Biochemist: The target is the cell division protein SepF: MAIKDFVGKMKGNEDEYMELEGEEAQVDKRMLVEVERLDNYADSDRLQRKVREGNILLVKIRDLKAKDMEELKRSVEKLRKTCLAINGDIAGLGEDWLVLTPSTAMVHREQAS

The starting design is a 70-residue minibinder: SPPPYEQVPVPKDENGNEYISEAKPKNGNLSEVEVLLAVLRDILQRRFPGAPPEEIDRVIEIARRKVEAA

Folding the sequences together gives this model.
Amino acid sequence: MAIKDFVGKMKGNEDEYMELEGEEAQVDKRMLVEVERLDNYADSDRLQRKVREGNILLVKIRDLKAKDMEELKRSVEKLRKTCLAINGDIAGLGEDWLVLTPSTAMVHREQAS
Amino acid sequence: SPPPYEQVPVPKDENGNEYISEAKPKNGNLSEVEVLLAVLRDILQRRFPGAPPEEIDRVIEIARRKVEAA
Repeated sequence: MAIKDFVGKMKGNEDEYMELEGEEAQVDKRMLVEVERLDNYADSDRLQRKVREGNILLVKIRDLKAKDMEELKRSVEKLRKTCLAINGDIAGLGEDWLVLTPSTAMVHREQAS
Repeated sequence: SPPPYEQVPVPKDENGNEYISEAKPKNGNLSEVEVLLAVLRDILQRRFPGAPPEEIDRVIEIARRKVEAA
């Protein structure tokens, strides 16, 4: 079943697929890894929606950072608040990328204690 | 084994809010894309601990192509 083949994008545990939830198309139950861009503040609305849907987002910020650091800061703050509200996570990846995660897929933090 | 990247402590911004932590290579040999993919691999391995490595590798290679095209 195509929907069941998409559960978690991983075949690590067949009990984790959503076969038992029946015919309902629960695309939002699938965790997708999406590569996105944040090129302006309005893009943050789309990114908010996608991370709320349970997806991992890899977001390129290089062009906005170079163009308008203040707009970047405002966009990132909005995304940070979203991630906090859903108990997800947000982290920088090098200079040009962010990762945004839902609560089910946290970024590892060795120095948490 | 430990991941090939480290989390940089989160400083506070001018309003006292925590800013975003940053993942950096533990060894300066990794490119930014390699750091990104290492973080993604670690996230997936923790979320799906029983996943066969080849399935994680497949997701990583798809992500690599998309990141390099972005």

Where does it sit?

Structural biologist: Binder Ser21 and Ala23 pair backbone to backbone with target Gly92 and Gly94. The binder's first helix covers target Val33, Leu58, Leu93, Trp97 and Val107, and its second reaches target Val35 and Trp97. All structures and effects here are computed, with none measured experimentally.

Biochemist: What happens in the first trial, with binder mutations Gln7 to Ile and Glu22 to Val?

Structural biologist: Predicted affinity rises, making this the running best. Ile7 still lies against target Arg109, without glutamine's hydrogen bond. Val22 keeps target Gly92, adds Gly94 and removes a negative charge near target Glu95. That may relieve repulsion, but neither mutation can be credited alone.

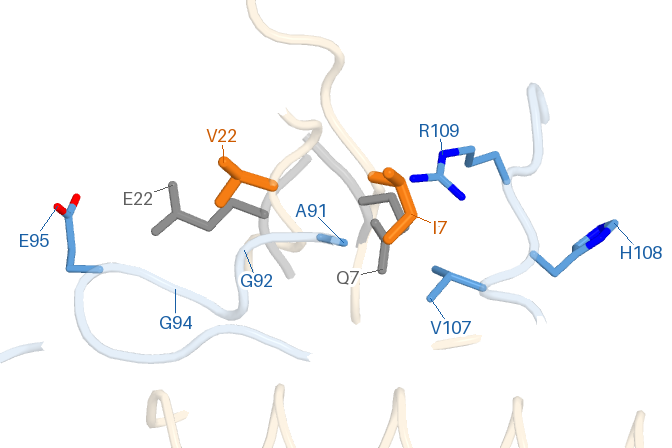
Gln7 to Ile and Glu22 to Val near target Gly92, Glu95 and Arg109, with old side chains gray, new ones orange and target residues blue. Only one of the repeated predictions is pictured each time, with dashes for its possible hydrogen bonds; only those that persist from model to model count as bonds in the text.

Biochemist: And Ile20 to Leu?

Structural biologist: Predicted binding is about the same, so Ile20 stays. Isoleucine touches target Val76, Arg80, Ile90 and Ala91. Leucine keeps only Val76 and Ile90, which may be enough hydrophobic contact.

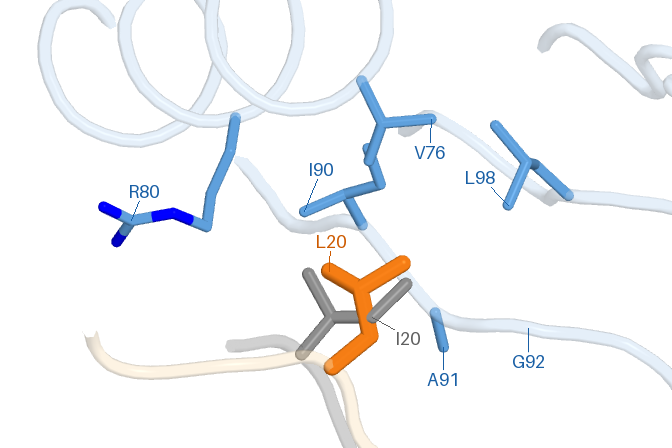
Ile20 to Leu near target Val76, Arg80 and Ile90.

Biochemist: Glu55 to Ile, in the second helix?

Structural biologist: Little change is expected, and it isn't kept. Glutamate has no stable partner. Isoleucine meets target Phe6 as the binder shifts, with no apparent benefit.

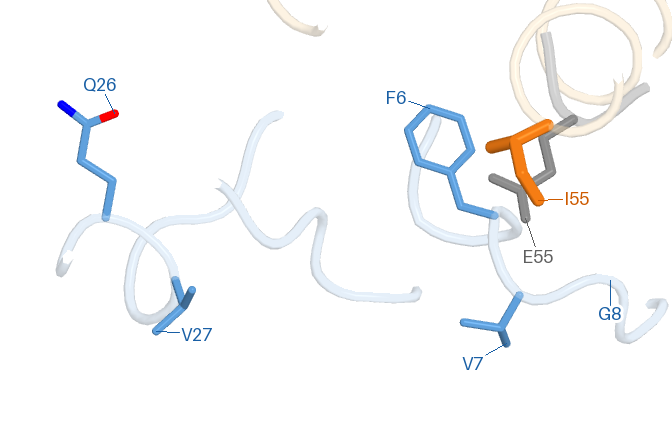
Glu55 to Ile near target Phe6 and Val7.

Biochemist: What about Ile43 to Asn with Leu44 to Phe, in the first helix?

Structural biologist: The design is predicted to bind much more weakly, and both are dropped. Ile43 rests on target Ala105 and Val107, whereas asparagine touches Met106 and hydrogen-bonds to the Met106 and Val107 backbone. Leu44 grazes target Val33 and Ile56, while phenylalanine finds no lasting contact. The binder moves, and its Lys26 gains a salt bridge to target Glu110. Lost hydrophobic packing, added bulk or both could be responsible.

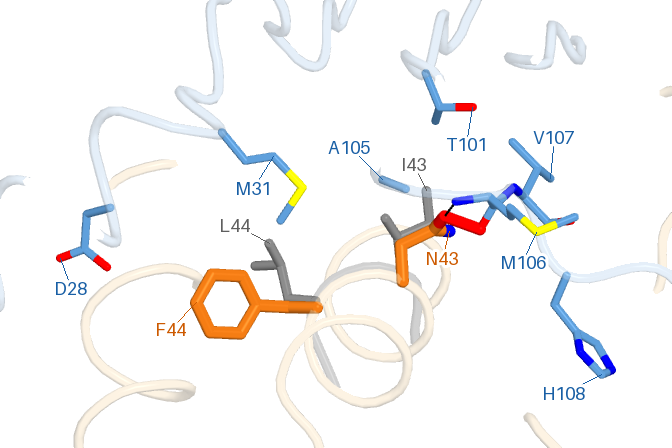
Ile43 to Asn and Leu44 to Phe near target Ala105, Met106 and Val107.

Biochemist: Val67 to Ile, late in the second helix?

Structural biologist: Predicted affinity falls, so valine remains. Both residues contact target Val35 and Trp97, but the binder shifts, suggesting little room for an extra carbon.

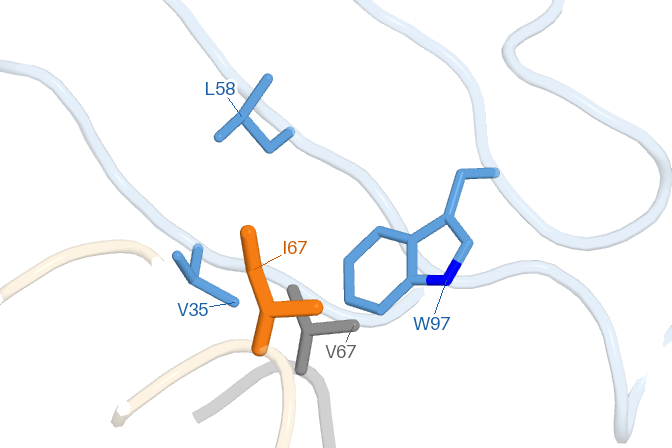
Val67 to Ile near target Val35, Leu58 and Trp97.

Biochemist: How do the loop mutations Glu18 to Gln and Ile20 to Ala fare?

Structural biologist: Together they are expected to hurt, and neither is kept. Residue 18 only brushes target Arg80 either way. Alanine gives up isoleucine's contacts with target Val76, Arg80, Ile90 and Ala91, and the binder repositions. That lost packing is a plausible cause, though the trial doesn't separate it from the lost charge.

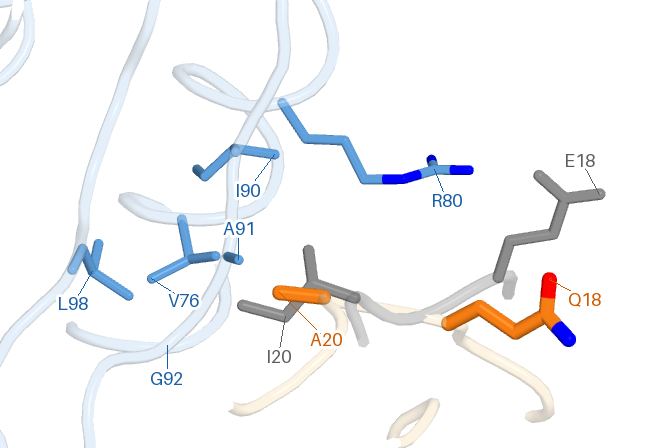
Glu18 to Gln and Ile20 to Ala near target Val76, Arg80 and Ile90.

Biochemist: And Tyr19 to Lys, between them?

Structural biologist: Predicted affinity holds roughly level, leaving the running best unchanged. Tyrosine scarcely reaches target Lys73 and lysine has no steady partner, so there seems little to lose.

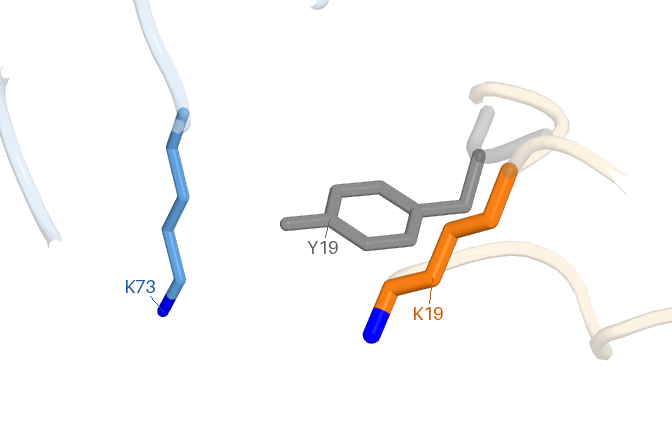
Tyr19 to Lys near target Lys73.

Biochemist: Ile56 to Val, in the second helix?

Structural biologist: It is predicted to be neutral and isn't adopted. Valine touches target Met10 where isoleucine has no regular contact, and binder Tyr19 picks up target Val76, but neither addition appears to matter.

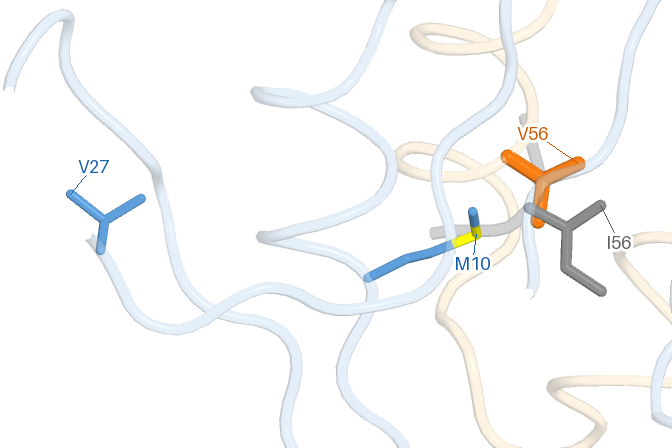
Ile56 to Val near target Met10 and Val27.

Biochemist: Ile62 to Arg, further along?

Structural biologist: Expected binding hardly changes, so Ile62 stays. Isoleucine has no lasting target contact, while arginine forms a salt bridge with target Asp28 in a shifted pose. Competition from water may leave that pairing worth little.

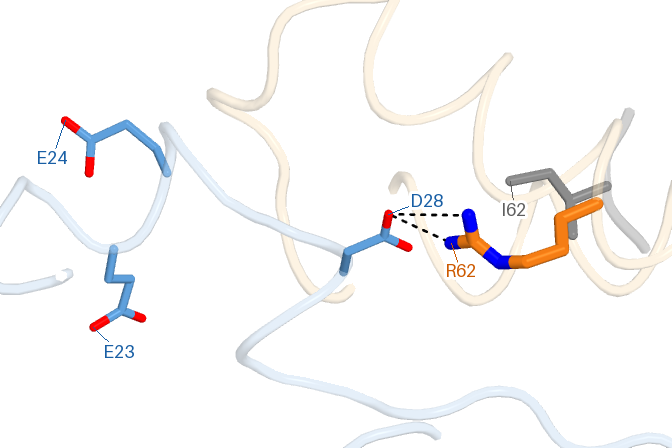
Ile62 to Arg near target Glu23, Glu24 and Asp28.

Biochemist: What does Glu32 to Leu do in the first helix?

Structural biologist: It lowers predicted affinity and is discarded. Glutamate lies along the target's Gly94 to Asp96 loop, hydrogen-bonding to the backbone of Glu95 and Asp96. Leucine's side chain cannot make those bonds and only skims Gly94 and Asp96. The bonds apparently outweigh glutamate's repulsion from Asp96.

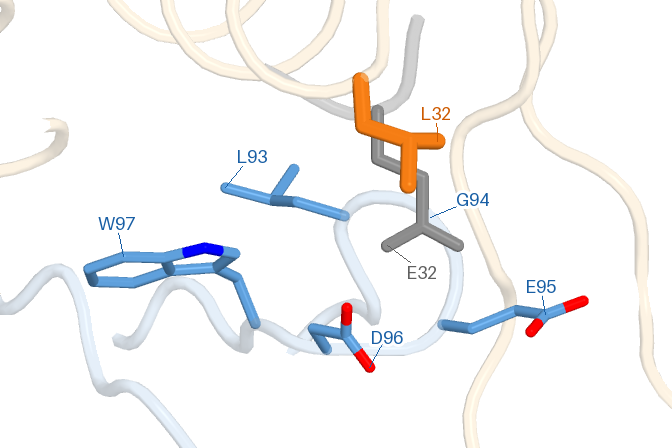
Glu32 to Leu near target Gly94, Glu95 and Asp96.

Biochemist: Ala70 to Ser, at the binder's C-terminus?

Structural biologist: No real difference is predicted, and alanine stays. Both touch target Trp97 and hydrogen-bond to target Lys60 through their backbone, which needs no particular side chain. The binder shifts and gains contacts with target Phe6, without evident reward.

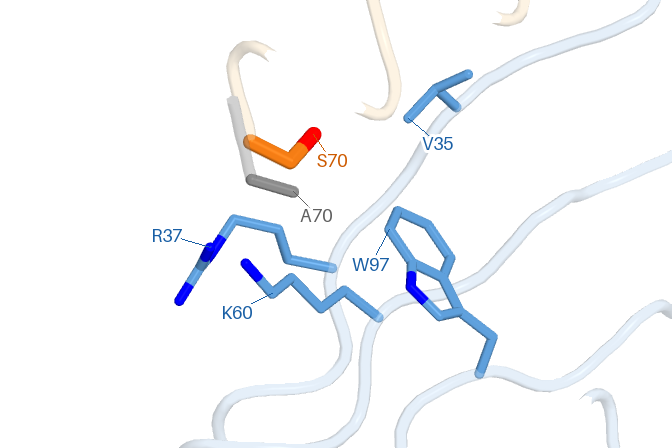
Ala70 to Ser near target Lys60 and Trp97.

Biochemist: Ala23 to Trp, in the pairing strand?

Structural biologist: That is expected to hurt, so it is left out. The backbone bonds to target Gly92 and Gly94 survive, and tryptophan adds target Leu93, Val107 and His108. However, binder Ile20 loses target Arg80, and binder Glu32 loses its packing against target Asp96. The ring may be pushing the binder out of position.

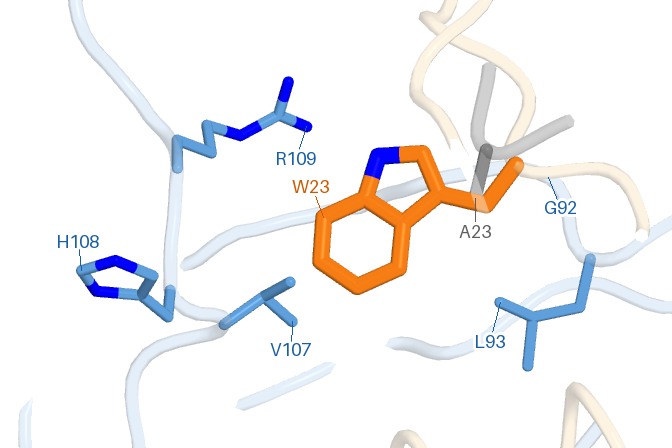
Ala23 to Trp near target Leu93, Val107 and His108.

Biochemist: And Val67 to Leu?

Structural biologist: Predicted affinity falls sharply, and valine again stays. Leucine retains target Val35 and Trp97 and also reaches Leu58, but displaces the binder. The site seems sized for valine, and isoleucine perhaps costs less because it shares valine's branching near the backbone.

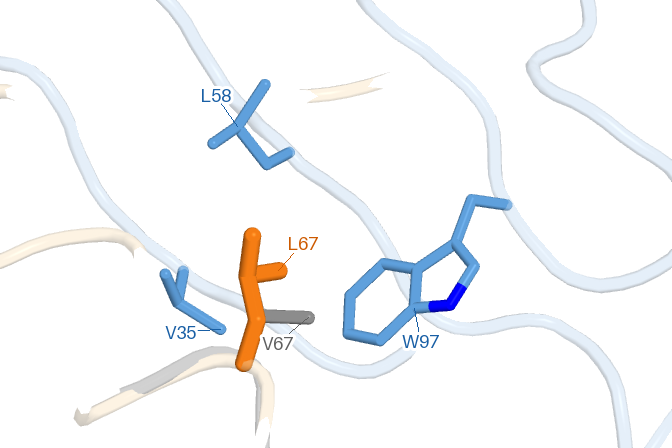
Val67 to Leu near target Val35, Leu58 and Trp97.

Biochemist: Pro3 to Asp with Ala51 to Asp, both in loops?

Structural biologist: Much weaker binding is predicted, and both are rejected. Neither original residue steadily touches the target in the running best, and the variant cannot be placed reliably. Contacts therefore don't explain the loss or say which mutation matters.

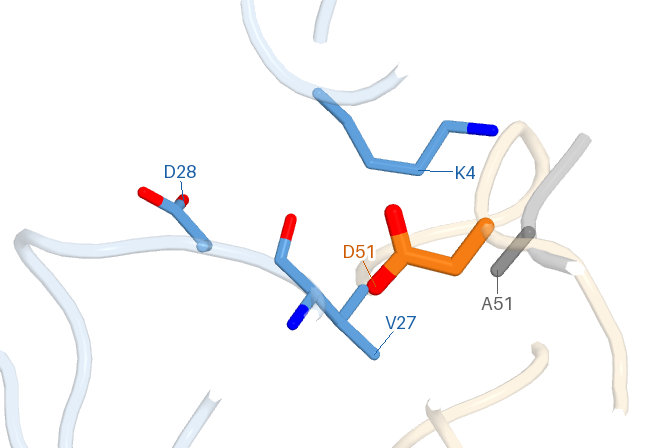
Ala51 to Asp near target Lys4, Val27 and Asp28, with the variant laid onto the earlier design's pose.

Biochemist: Leu36 to Tyr, in the first helix?

Structural biologist: This is expected to hurt badly and isn't carried forward. Leucine sits against target Leu58, Leu93 and Trp97. Tyrosine loses Leu58, the binder shifts, and binder Glu32 loses its hydrogen bonds to the target loop. The large ring with its polar hydroxyl probably fits this hydrophobic patch poorly.

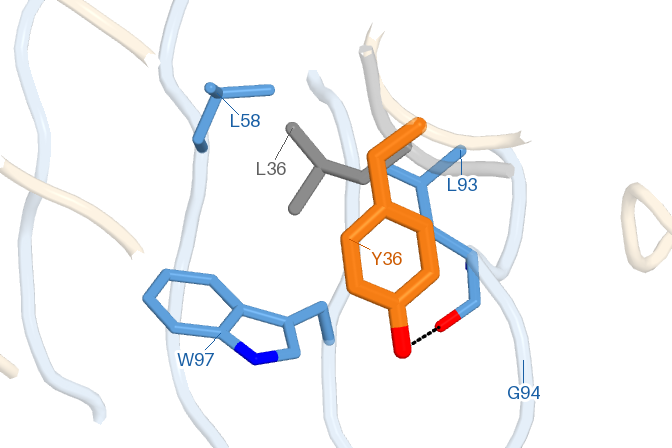
Leu36 to Tyr near target Leu58, Leu93 and Trp97.

Biochemist: And Leu36 to Val?

Structural biologist: It is predicted to bind more tightly and becomes the running best. Valine keeps target Leu58, Leu93 and Trp97 with less bulk, which may let the helix settle more comfortably. Elsewhere, binder Phe48 gains target Val7 and binder Ala51 and Glu55 gain target Phe6, while binder Ile43 loses target Ala105.

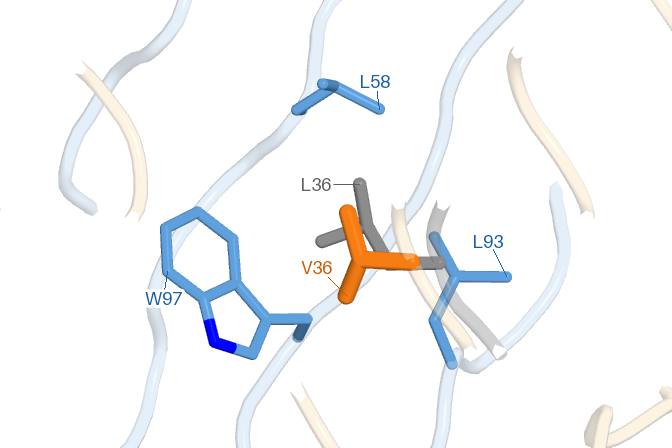
Leu36 to Val near target Leu58, Leu93 and Trp97.

Biochemist: Val10 to Gly, in a loop?

Structural biologist: Predicted affinity rises, so Gly10 joins the running best. Neither residue has a stable target partner, and the binder loses contacts elsewhere with target Ala2, Ile3 and Val7. Glycine might relax the loop, but the contacts don't account for the gain.

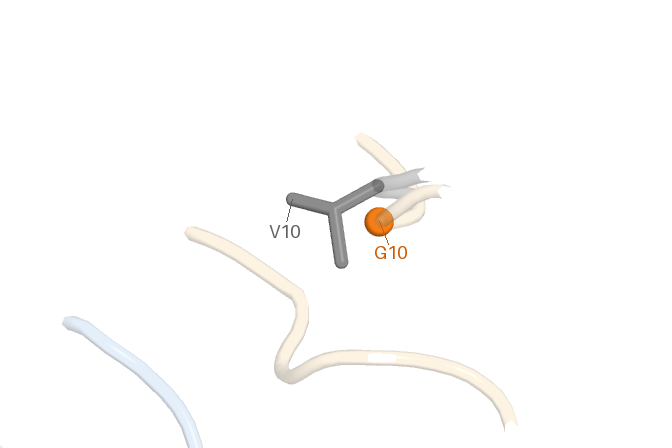
Val10 to Gly, with no target residue close enough to draw.

Biochemist: What about Ala23 to Met?

Structural biologist: The variant is predicted to bind more weakly, so alanine remains. Both residues bond to the backbone of target Gly92 and Gly94 and touch Leu93. The binder shifts, its Lys24 gaining a salt bridge to target Glu95 and its Phe48 losing target Met31. As with tryptophan, extra bulk seems to disturb the fit.

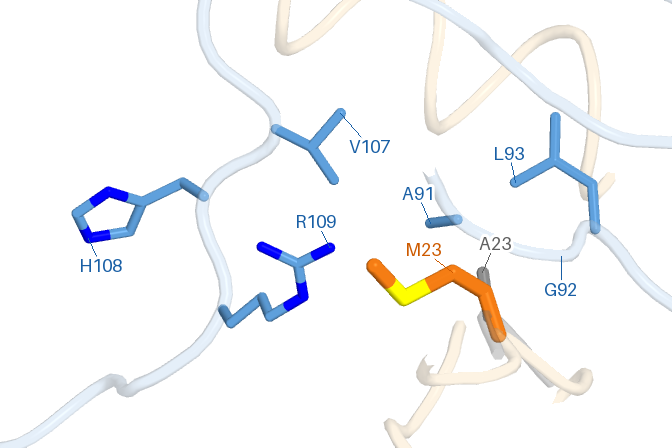
Ala23 to Met near target Gly92, Leu93 and Val107.

Biochemist: Asn17 to Glu, in a loop?

Structural biologist: Predicted binding is essentially unchanged, and it isn't kept. Asparagine just grazes target Arg80, and glutamate forms no steady contact despite its complementary charge.

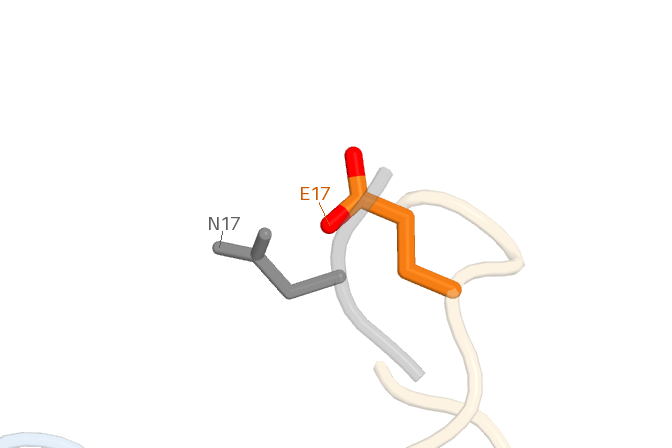
Asn17 to Glu, with the old binder laid onto the new pose and no target residue close enough to draw.

Biochemist: Which design comes out best overall?

Structural biologist: The one carrying Gln7 to Ile, Glu22 to Val, Leu36 to Val and Val10 to Gly, predicted to bind far more tightly than the start: SPPPYEIVPGPKDENGNEYISVAKPKNGNLSEVEVVLAVLRDILQRRFPGAPPEEIDRVIEIARRKVEAA

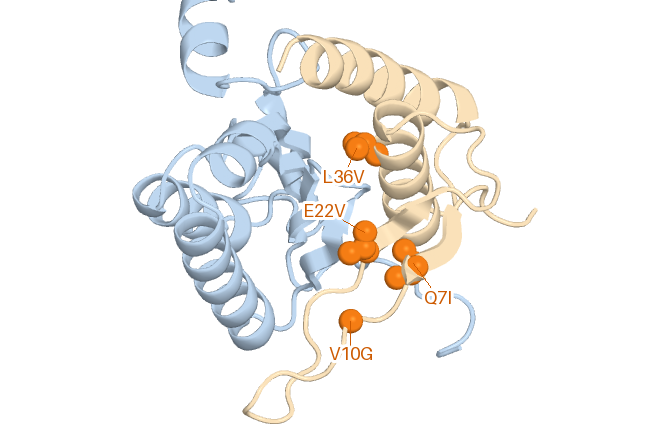
The final complex, with the target pale blue, the binder pale orange and side chains that differ from the start as orange spheres.

Biochemist: So what does SepF want from a binder?

Structural biologist: The predictions favor backbone pairing from binder Ser21 and a small Ala23 to target Gly92 and Gly94, supported by compact hydrophobic side chains. Binder Val36 suits target Leu58, Leu93 and Trp97, and binder Val67 suits target Val35 and Trp97. Binder Glu32 supplies hydrogen bonds to the target loop's backbone, and glycine is preferred at binder position 10 for unclear reasons.

Less certainly, because the evidence involves paired mutations, they favor a binder with isoleucine or leucine at 20, hydrophobic Ile43, and Ile7 together with Val22. They disfavor larger side chains at binder positions 23, 36 and 67, leucine at 32, and paired aspartates at 3 and 51. New peripheral contacts, even salt bridges, bring no dependable gain in predicted affinity.